# A minibinder for a Bacteroidota RNA-binding protein

The target was an RNA-binding protein from Bacteroidota.

Target sequence: MRRSKGQPIGEVIKELLKNYDITSKFNEAHIITSWDKLMGPSVTKYTVKIEVEKRILFVKLSNAALKQELSYARQKIKKMLNDEVGEEVLLDVRIY

Starting binder sequence: MSEEEMKEVIVFILKRVLPNLESEKEVEEIADALFSEAKKYRQDGSIKEAFKELLEFMLEFFAPVLSEETKEVIRSMIRELS

A model of the two together, with the target as the first chain:
């Protein structure tokens, strides 16, 4: 059966990507790219590991003072990253 | 450009979008599905136009996670197909 008339190819492809769970994986990659962009080199040079799992951002930092500071800012970081992606990808941020 | 070469380009882009995909087989399956869907949309049978439209979509949709170098490669291919 043909796709509905008037539906752009982009809408059809978006639905396919959603069905393969690619949109979710892309949003996670977008979060990680946004960390590098928004936090800047003074933070990212101390970022040892960064990953998203079950809508939680886990960030391992090699600097204890930065660890403490960013841990207090977790909700602000969450909002900033979600806003940059344009979707509520993250439910929580954890600094360790 | 053969259909196999077109699929390899789609795989190339997907690998740069989805660095946490572990399986080559999974990436190839997704590329096949994307290309197949784009071809269905082109009822006139134009493989070239289907591929071009898919590249245009992927460039725009995945832009936030693609490097400028990769984006320029895709733009160059789109221009060549035009």
């Amino acid at each position: 059966m043909r796709r509905s008339k008037g539906q752009p190819i982009g809408e059809v492809i978006k639905e396919l990507l959603k069905n393969y769970d690619i949109t979710s994986k892309f949003n996670e990659a977008h979060i990680i790219t946004s960390w590098d962009k928004l936090m800047g080199p003074s933070v990212t040079k101390y970022t040892v590991k960064i990953e998203v799992e079950k809508r939680i951002l886990f960030v391992k930092l090699s600097n204890a003072a930065l660890k403490q500071e960013l841990s207090y800012a977790r909700q602000k970081i969450k909002k900033m990253l979600n806003d940059e992606v344009g979707e509520e990808v993250l439910l929580d941020v954890r600094i360790y | 450009m053969s259909e196999e070469e077109m699929k390899e380009v789609i795989v190339f882009i997907l690998k740069r979008v989805l660095p946490n995909l572990e399986s080559e087989k999974e990436v190839e399956e997704i590329a096949d599905a994307l290309f197949s869907e784009a071809k269905k949309y082109r009822q006139d049978g134009s493989i070239k136009e289907a591929f071009k439209e898919l590249l245009e979509f992927m460039l725009e949709f995945f832009a936030p996670v693609l490097s400028e170098e990769t984006k320029e490669v895709i733009r160059s291919m789109i221009r060549e197909l035009s």

Every structure and every effect on binding described here was predicted by computer, and none was measured.

## The contact faces of helices 2 and 3 and their loops

The first design made the change F62Y in the binder's third helix, where the phenylalanine lay against target L17 and F26. The binder bearing F62Y was predicted to engage the target far less tightly than the starting binder, which remained the working design. No reliable placement on the target emerged. Tyrosine adds only a hydroxyl, so this hydrophobic site may have lacked the room or a hydrogen-bonding partner for it.

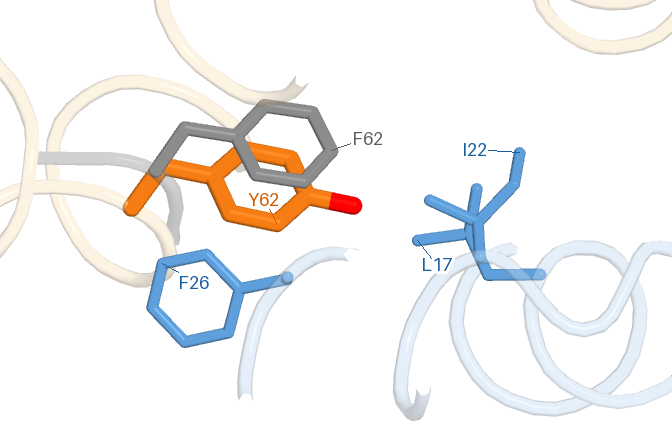
F62Y is shown with the old side chain in gray, the new one in orange, and target L17, I22 and F26 in blue. Throughout, dashed lines are the polar contacts of just the one model drawn; the text follows the consensus of the predictions, so the two can differ.

The next design combined L18F/F57L/V65T. Binder L18, in a loop, touched target I22 and K25; F57, on helix 3, covered target G10, I13, K14 and L17; and V65, in the loop beyond, met target F26, A29 and H30. Introducing these changes greatly lowered the predicted affinity, and they were discarded. The bound arrangement was uncertain. Losing the broad ring of F57 was one plausible cause, but either loop change could have contributed.

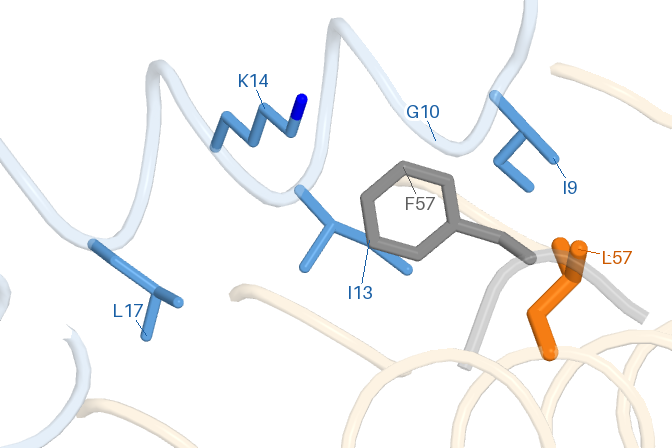
F57L is shown beside target I9, G10, I13, K14 and L17.

L18P/L34F/Y41W changed the same loop leucine along with two residues of helix 2. Binder L34 rested on target I13, L16 and L17, while Y41 lay along target Q7, P8 and I9 and hydrogen-bonded to the backbone of Q7 and I9. The combination appeared to compromise modelled binding and was dropped. Its contacts could not be assigned with confidence. Proline restricts the backbone and both new rings need extra space, so any of the three might have disturbed the fit.

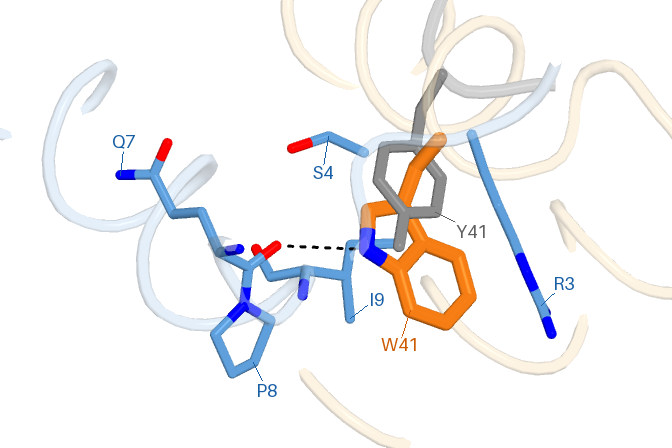
Y41W is shown with target R3, S4, Q7, P8 and I9.

F57I/P64Y/V65R revisited binder F57 and V65 and added P64, a loop residue touching target F26 and H30. This binder was expected to hold the target far more weakly than the working design and was set aside. It had no dependable docked position. A branched side chain in place of a flat ring, or two bulkier residues in the loop, could have spoiled the packing.

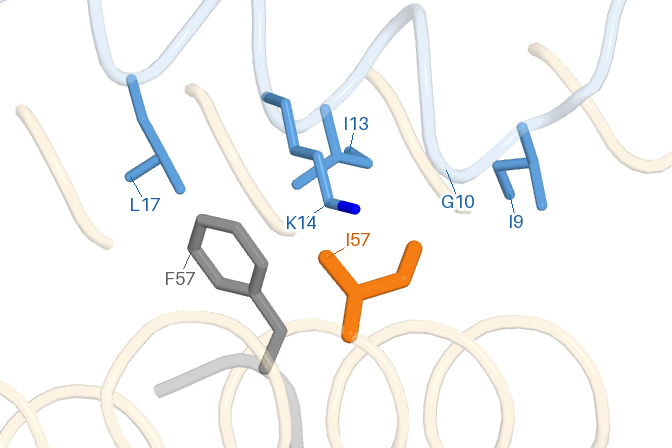
F57I appears next to target I9, G10, I13, K14 and L17.

E37Y replaced a helix 2 glutamate that lay against target V12, I13 and L16. Introducing the tyrosine lowered the computed affinity, so the glutamate stayed. The complex was too uncertain to show why. Although these target residues are hydrophobic, the slim, flexible stem of glutamate may have fitted them better than a rigid ring.

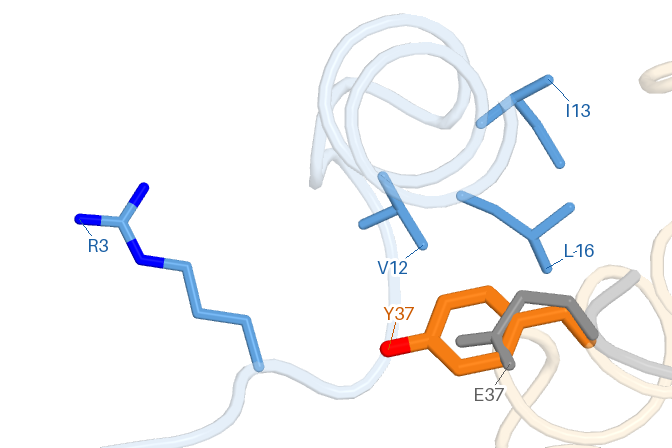
E37Y is shown with target R3, V12, I13 and L16.

## Outer positions and the aromatic end of helix 3

K48R altered a helix 3 lysine that had no consistent contact with the target. The change appeared neutral in the prediction and was not retained. The arginine found no lasting partner either, and it preserved the positive charge, which probably explained the result.

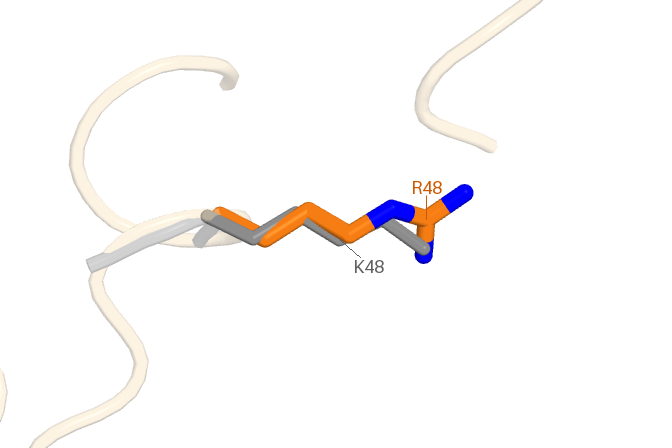
K48R is shown with no target residue near enough to draw.

E4K reversed a charge on helix 1, also outside the contact surface. The binder bearing it was predicted to engage the target about as tightly as the working design, which was kept. The lysine made no steady contact, but elsewhere binder E53 gained a salt bridge to target R3 and binder R42 came near that same arginine. The attraction and repulsion may have offset each other.

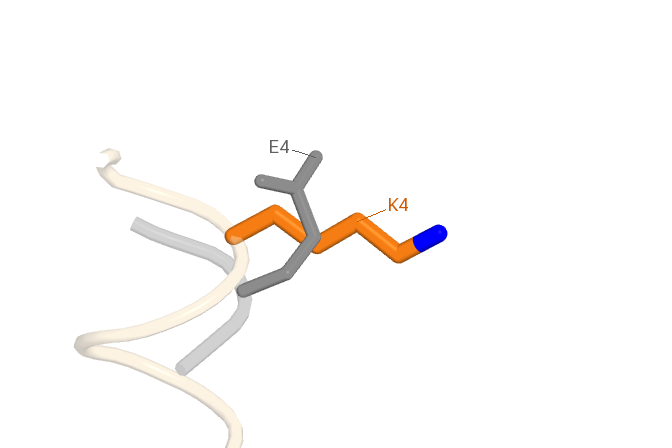
E4K is shown without target residues, as none lay close enough.

I10V/K40E/F61I changed two binder residues with no regular target partner, I10 on helix 1 and K40 on helix 2, together with F61, which leaned from helix 3 onto target K14 and L17. Introducing the set sharply lowered the predicted affinity, and it was rejected. No trustworthy complex resulted. F61I was the natural suspect because it removed a contacting ring, though this design could not separate the three.

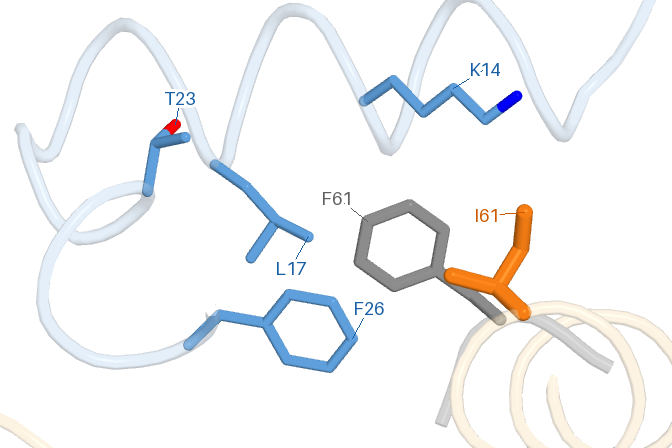
F61I is shown among target K14, L17, T23 and F26.

The following design made K40E alone, at that same non-contacting lysine. It appeared neutral for modelled binding and was not adopted. The glutamate only grazed target R3. The preceding loss therefore more likely came from F61I, I10V or the combination.

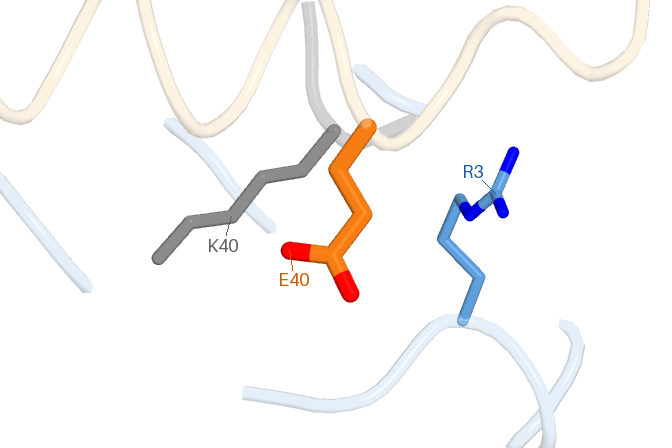
K40E is shown near target R3.

Q43N shortened a binder residue in the loop between helices 2 and 3 that had no stable hold on the target. This binder was computed to bind about as tightly as the working design, which again stood. The asparagine also stayed free of the target. Binder Y41 lost its hydrogen bond to the backbone of target Q7, suggesting that this bond contributed little.

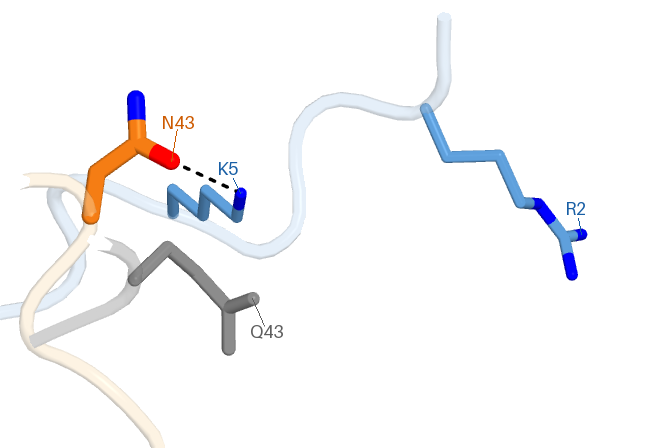
Q43N appears with target R2 and K5.

F62V returned to the binder ring lying on target L17 and F26. Introducing valine greatly reduced the expected affinity, and phenylalanine was retained. The binder could not be placed reliably. Since both a smaller side chain and a more polar ring had fared badly, the site seemed to need the size and the nonpolar character of phenylalanine together.

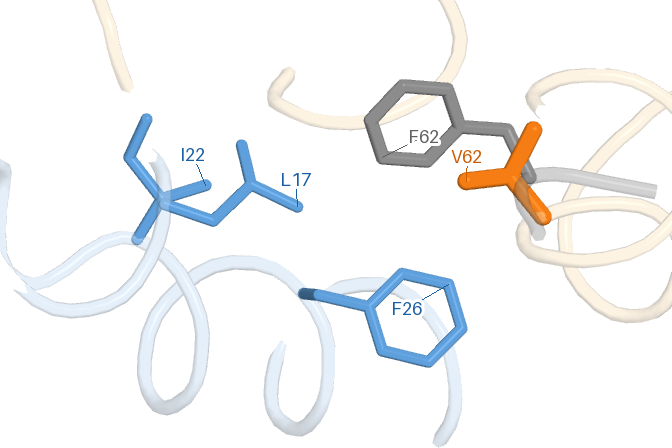
F62V is shown beside target L17, I22 and F26.

## The loops and helix 2

L21Y/E22L/I30V changed the binder's first loop and the helix that follows. L21 touched target K25, E22 had no steady partner, and I30 sat against target Y20 and I22. The set appeared to boost predicted binding and became the working design. Binder Y21 now reached target I22 as well as K25, binder L22 also met target I22, and V30 kept the contact with target Y20. More nonpolar cover around target I22 was a likely reason, although no single change could be credited.

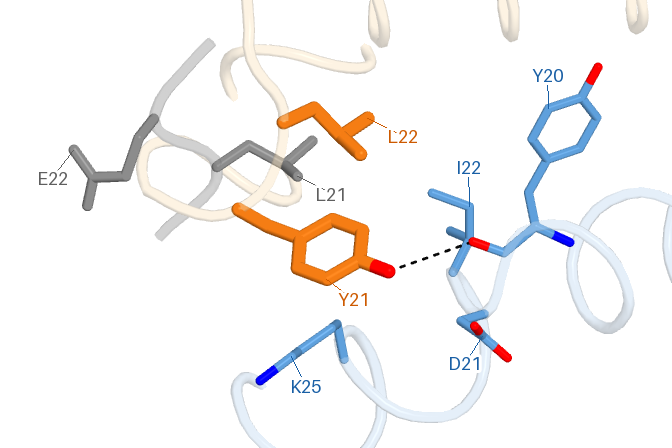
L21Y and E22L are shown with target Y20, D21, I22 and K25.

On this background, F35L replaced a helix 2 ring that made no persistent target contact. The binder bearing F35L was predicted to engage the target more tightly than the working design, and the change was carried forward. Leucine made no such contact either, so the interface contacts did not explain the gain. An adjustment in the packing of the binder's own helices was one possibility.

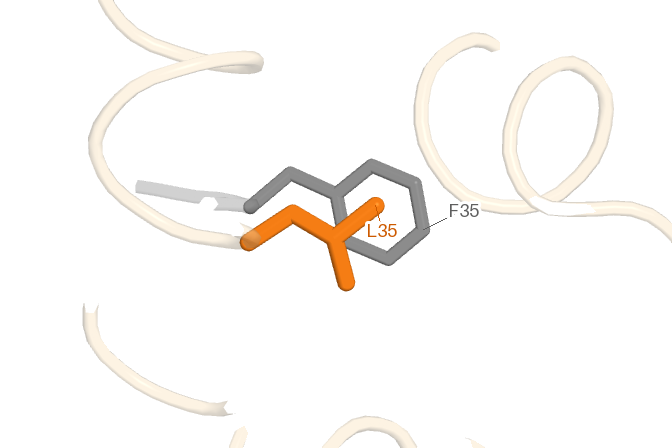
F35L is shown with no target residue within drawing range.

V17Y/L18V/V65S involved binder V17, which brushed target F26 from helix 1, along with L18, on target I22 and K25, and V65, on target F26, A29 and H30. Introducing the three lowered the computed affinity steeply, and none was kept. The new contacts were uncertain. Trimming L18 and making position 65 small and polar may have removed useful packing, or the tyrosine may have crowded the site.

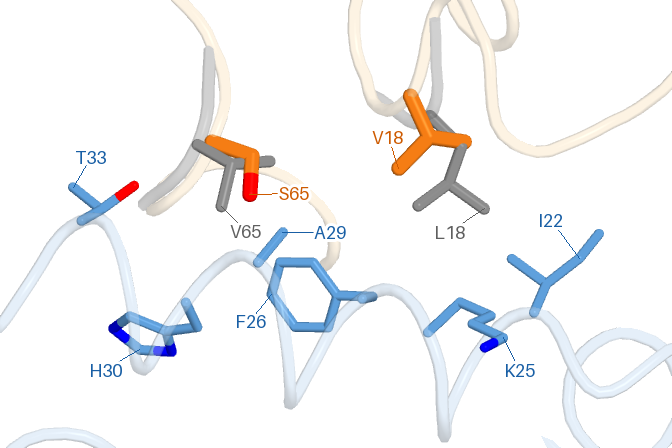
V65S and L18V, laid onto the earlier design's pose, are shown with target I22, K25, F26, A29, H30 and T33.

Q43G removed the side chain from the binder's loop glutamine, which still lacked a steady target partner. The change appeared neutral in the prediction and was left out. Glycine added no contact. As with asparagine earlier, the side chain at this position seemed to matter little.

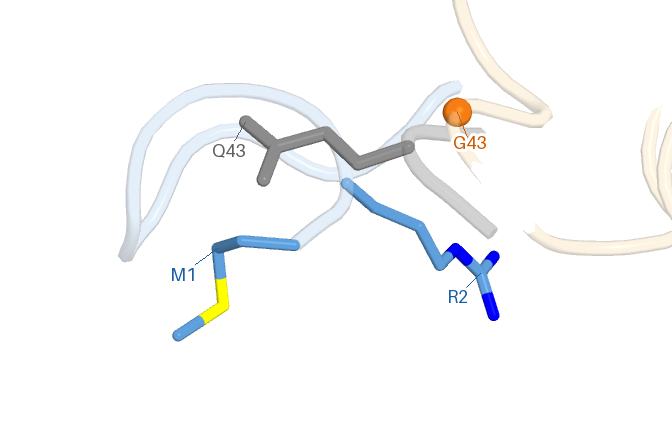
Q43G is shown near target M1 and R2.

## The helix surfaces and the patch around target F26

R16S/S36N/K40E changed three polar residues on binder helices 1 and 2, none in regular contact with the target. This binder was expected to engage the target about as tightly as the working design and did not replace it. The new residues also made no lasting contacts, which may be why the shift toward negative charge was tolerated.

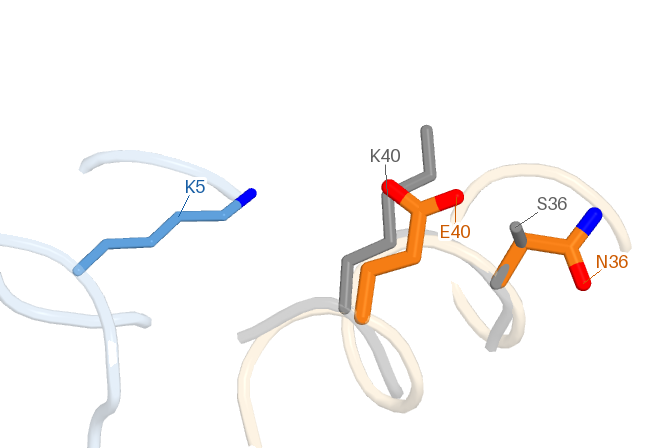
K40E and S36N appear with target K5.

E60N removed a charge from helix 3 at a position that did not steadily touch the target. Introducing it kept the predicted affinity about level, and the working design was unchanged. The asparagine likewise stayed off the target, so this position probably had little part in binding despite adjoining binder F61.

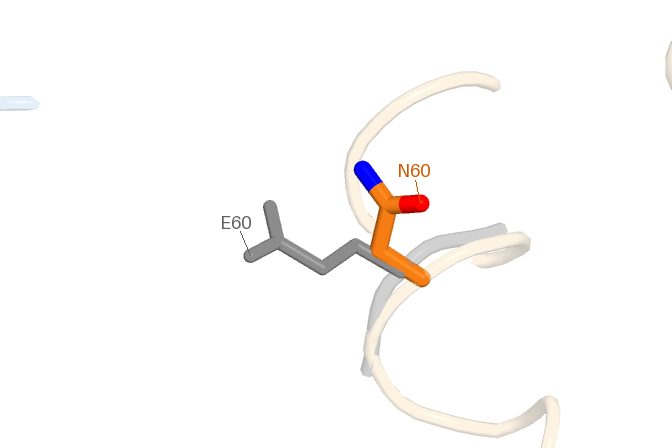
E60N is shown with no target residue close enough to include.

F61R changed that neighbouring ring, which by then lay against target K14, L17 and F26. It appeared to compromise modelled binding and was discarded. Of those partners the arginine kept only F26. Binder F62 also lost a contact with target I22, while binder E53 gained one with target I9. A charged side chain was probably a poor cover for target L17, and together with the design containing F61I this pointed to a preference for a nonpolar ring.

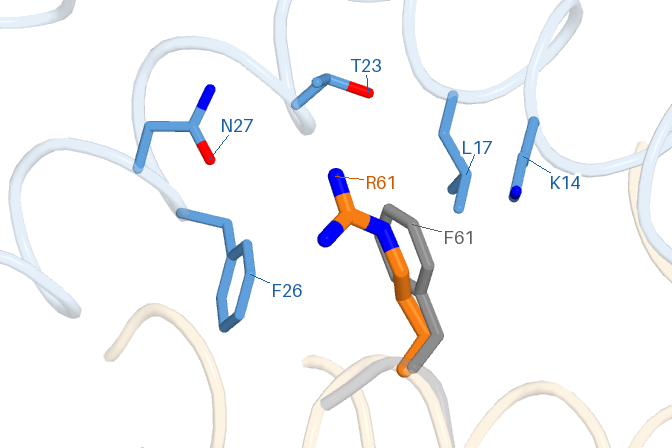
F61R is shown among target K14, L17, T23, F26 and N27.

V17A/K52R/E56K shrank the binder valine that lightly touched target F26 and changed two helix 3 residues without steady contacts. The binder bearing these changes was predicted to engage the target more tightly and became the working design. A17 just reached target A29, and R52 and K56 remained off the interface. Nearby, binder L18 gained contact with target F26, Y21 with target A29, and L22 with target K25, while binder F61 lost target K14 and F62 lost target L17. The smaller alanine may have let the loop settle closer, but its effect was not separated from those of the other two changes.

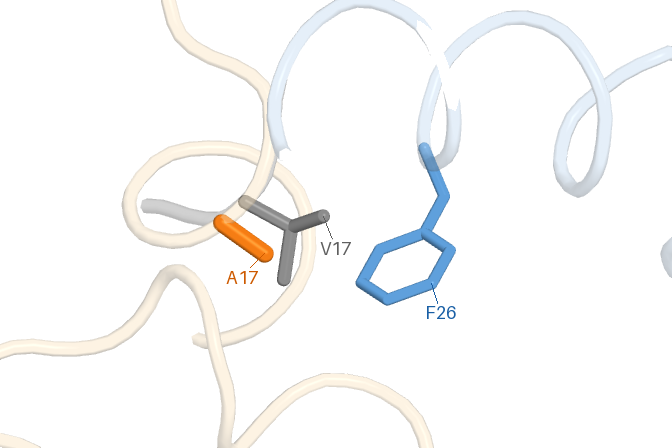
V17A is shown beside target F26.

## The interface as a whole

The best design carried V17A/L21Y/E22L/I30V/F35L/K52R/E56K. It was predicted to bind far better than the starting binder, with a confidently modelled interface.

Final binder sequence: MSEEEMKEVIVFILKRALPNYLSEKEVEEVADALLSEAKKYRQDGSIKEAFRELLKFMLEFFAPVLSEETKEVIRSMIRELS

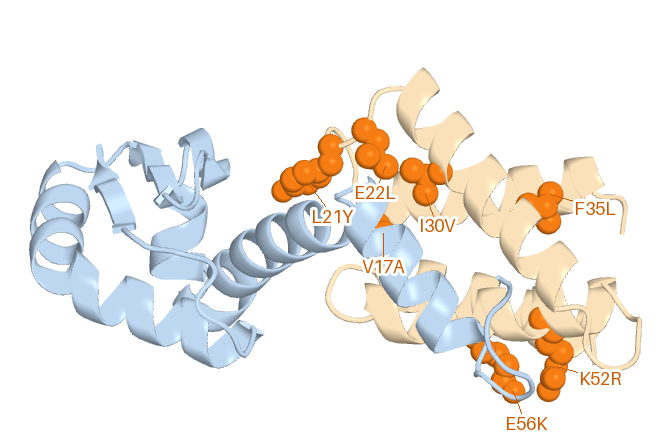
The whole final complex is shown with the target in pale blue, the binder in pale orange, and the side chains that differ from the start as orange spheres.

The predictions favored a broad hydrophobic face against the target's helices. Binder A33, L34, L54 and F57 together covered target I13, L16 and L17, flanked by E37 and Y41 on target V12. Binder F61, F62, P64 and V65 gathered around target F26. Single changes gave the firmest evidence: phenylalanine was preferred to tyrosine or valine at binder position 62, phenylalanine to arginine at 61, and glutamate to tyrosine at 37.

Around target Y20, I22 and K25, the predictions favored nonpolar or aromatic side chains at binder positions 18, 21, 22 and 30, with binder E26 forming a salt bridge to target K25. Leucine was preferred at position 35, outside the interface, and a small residue at 17 belonged to a favorable set.

The predictions argued against shrinking or adding polarity to the contacting phenylalanines. Every design that altered binder L18, F57 or V65 also lost predicted affinity, as did the one that enlarged L34 and Y41, although these changes always came in groups. Exchanges among polar residues away from the interface, made on their own, left predicted binding about the same.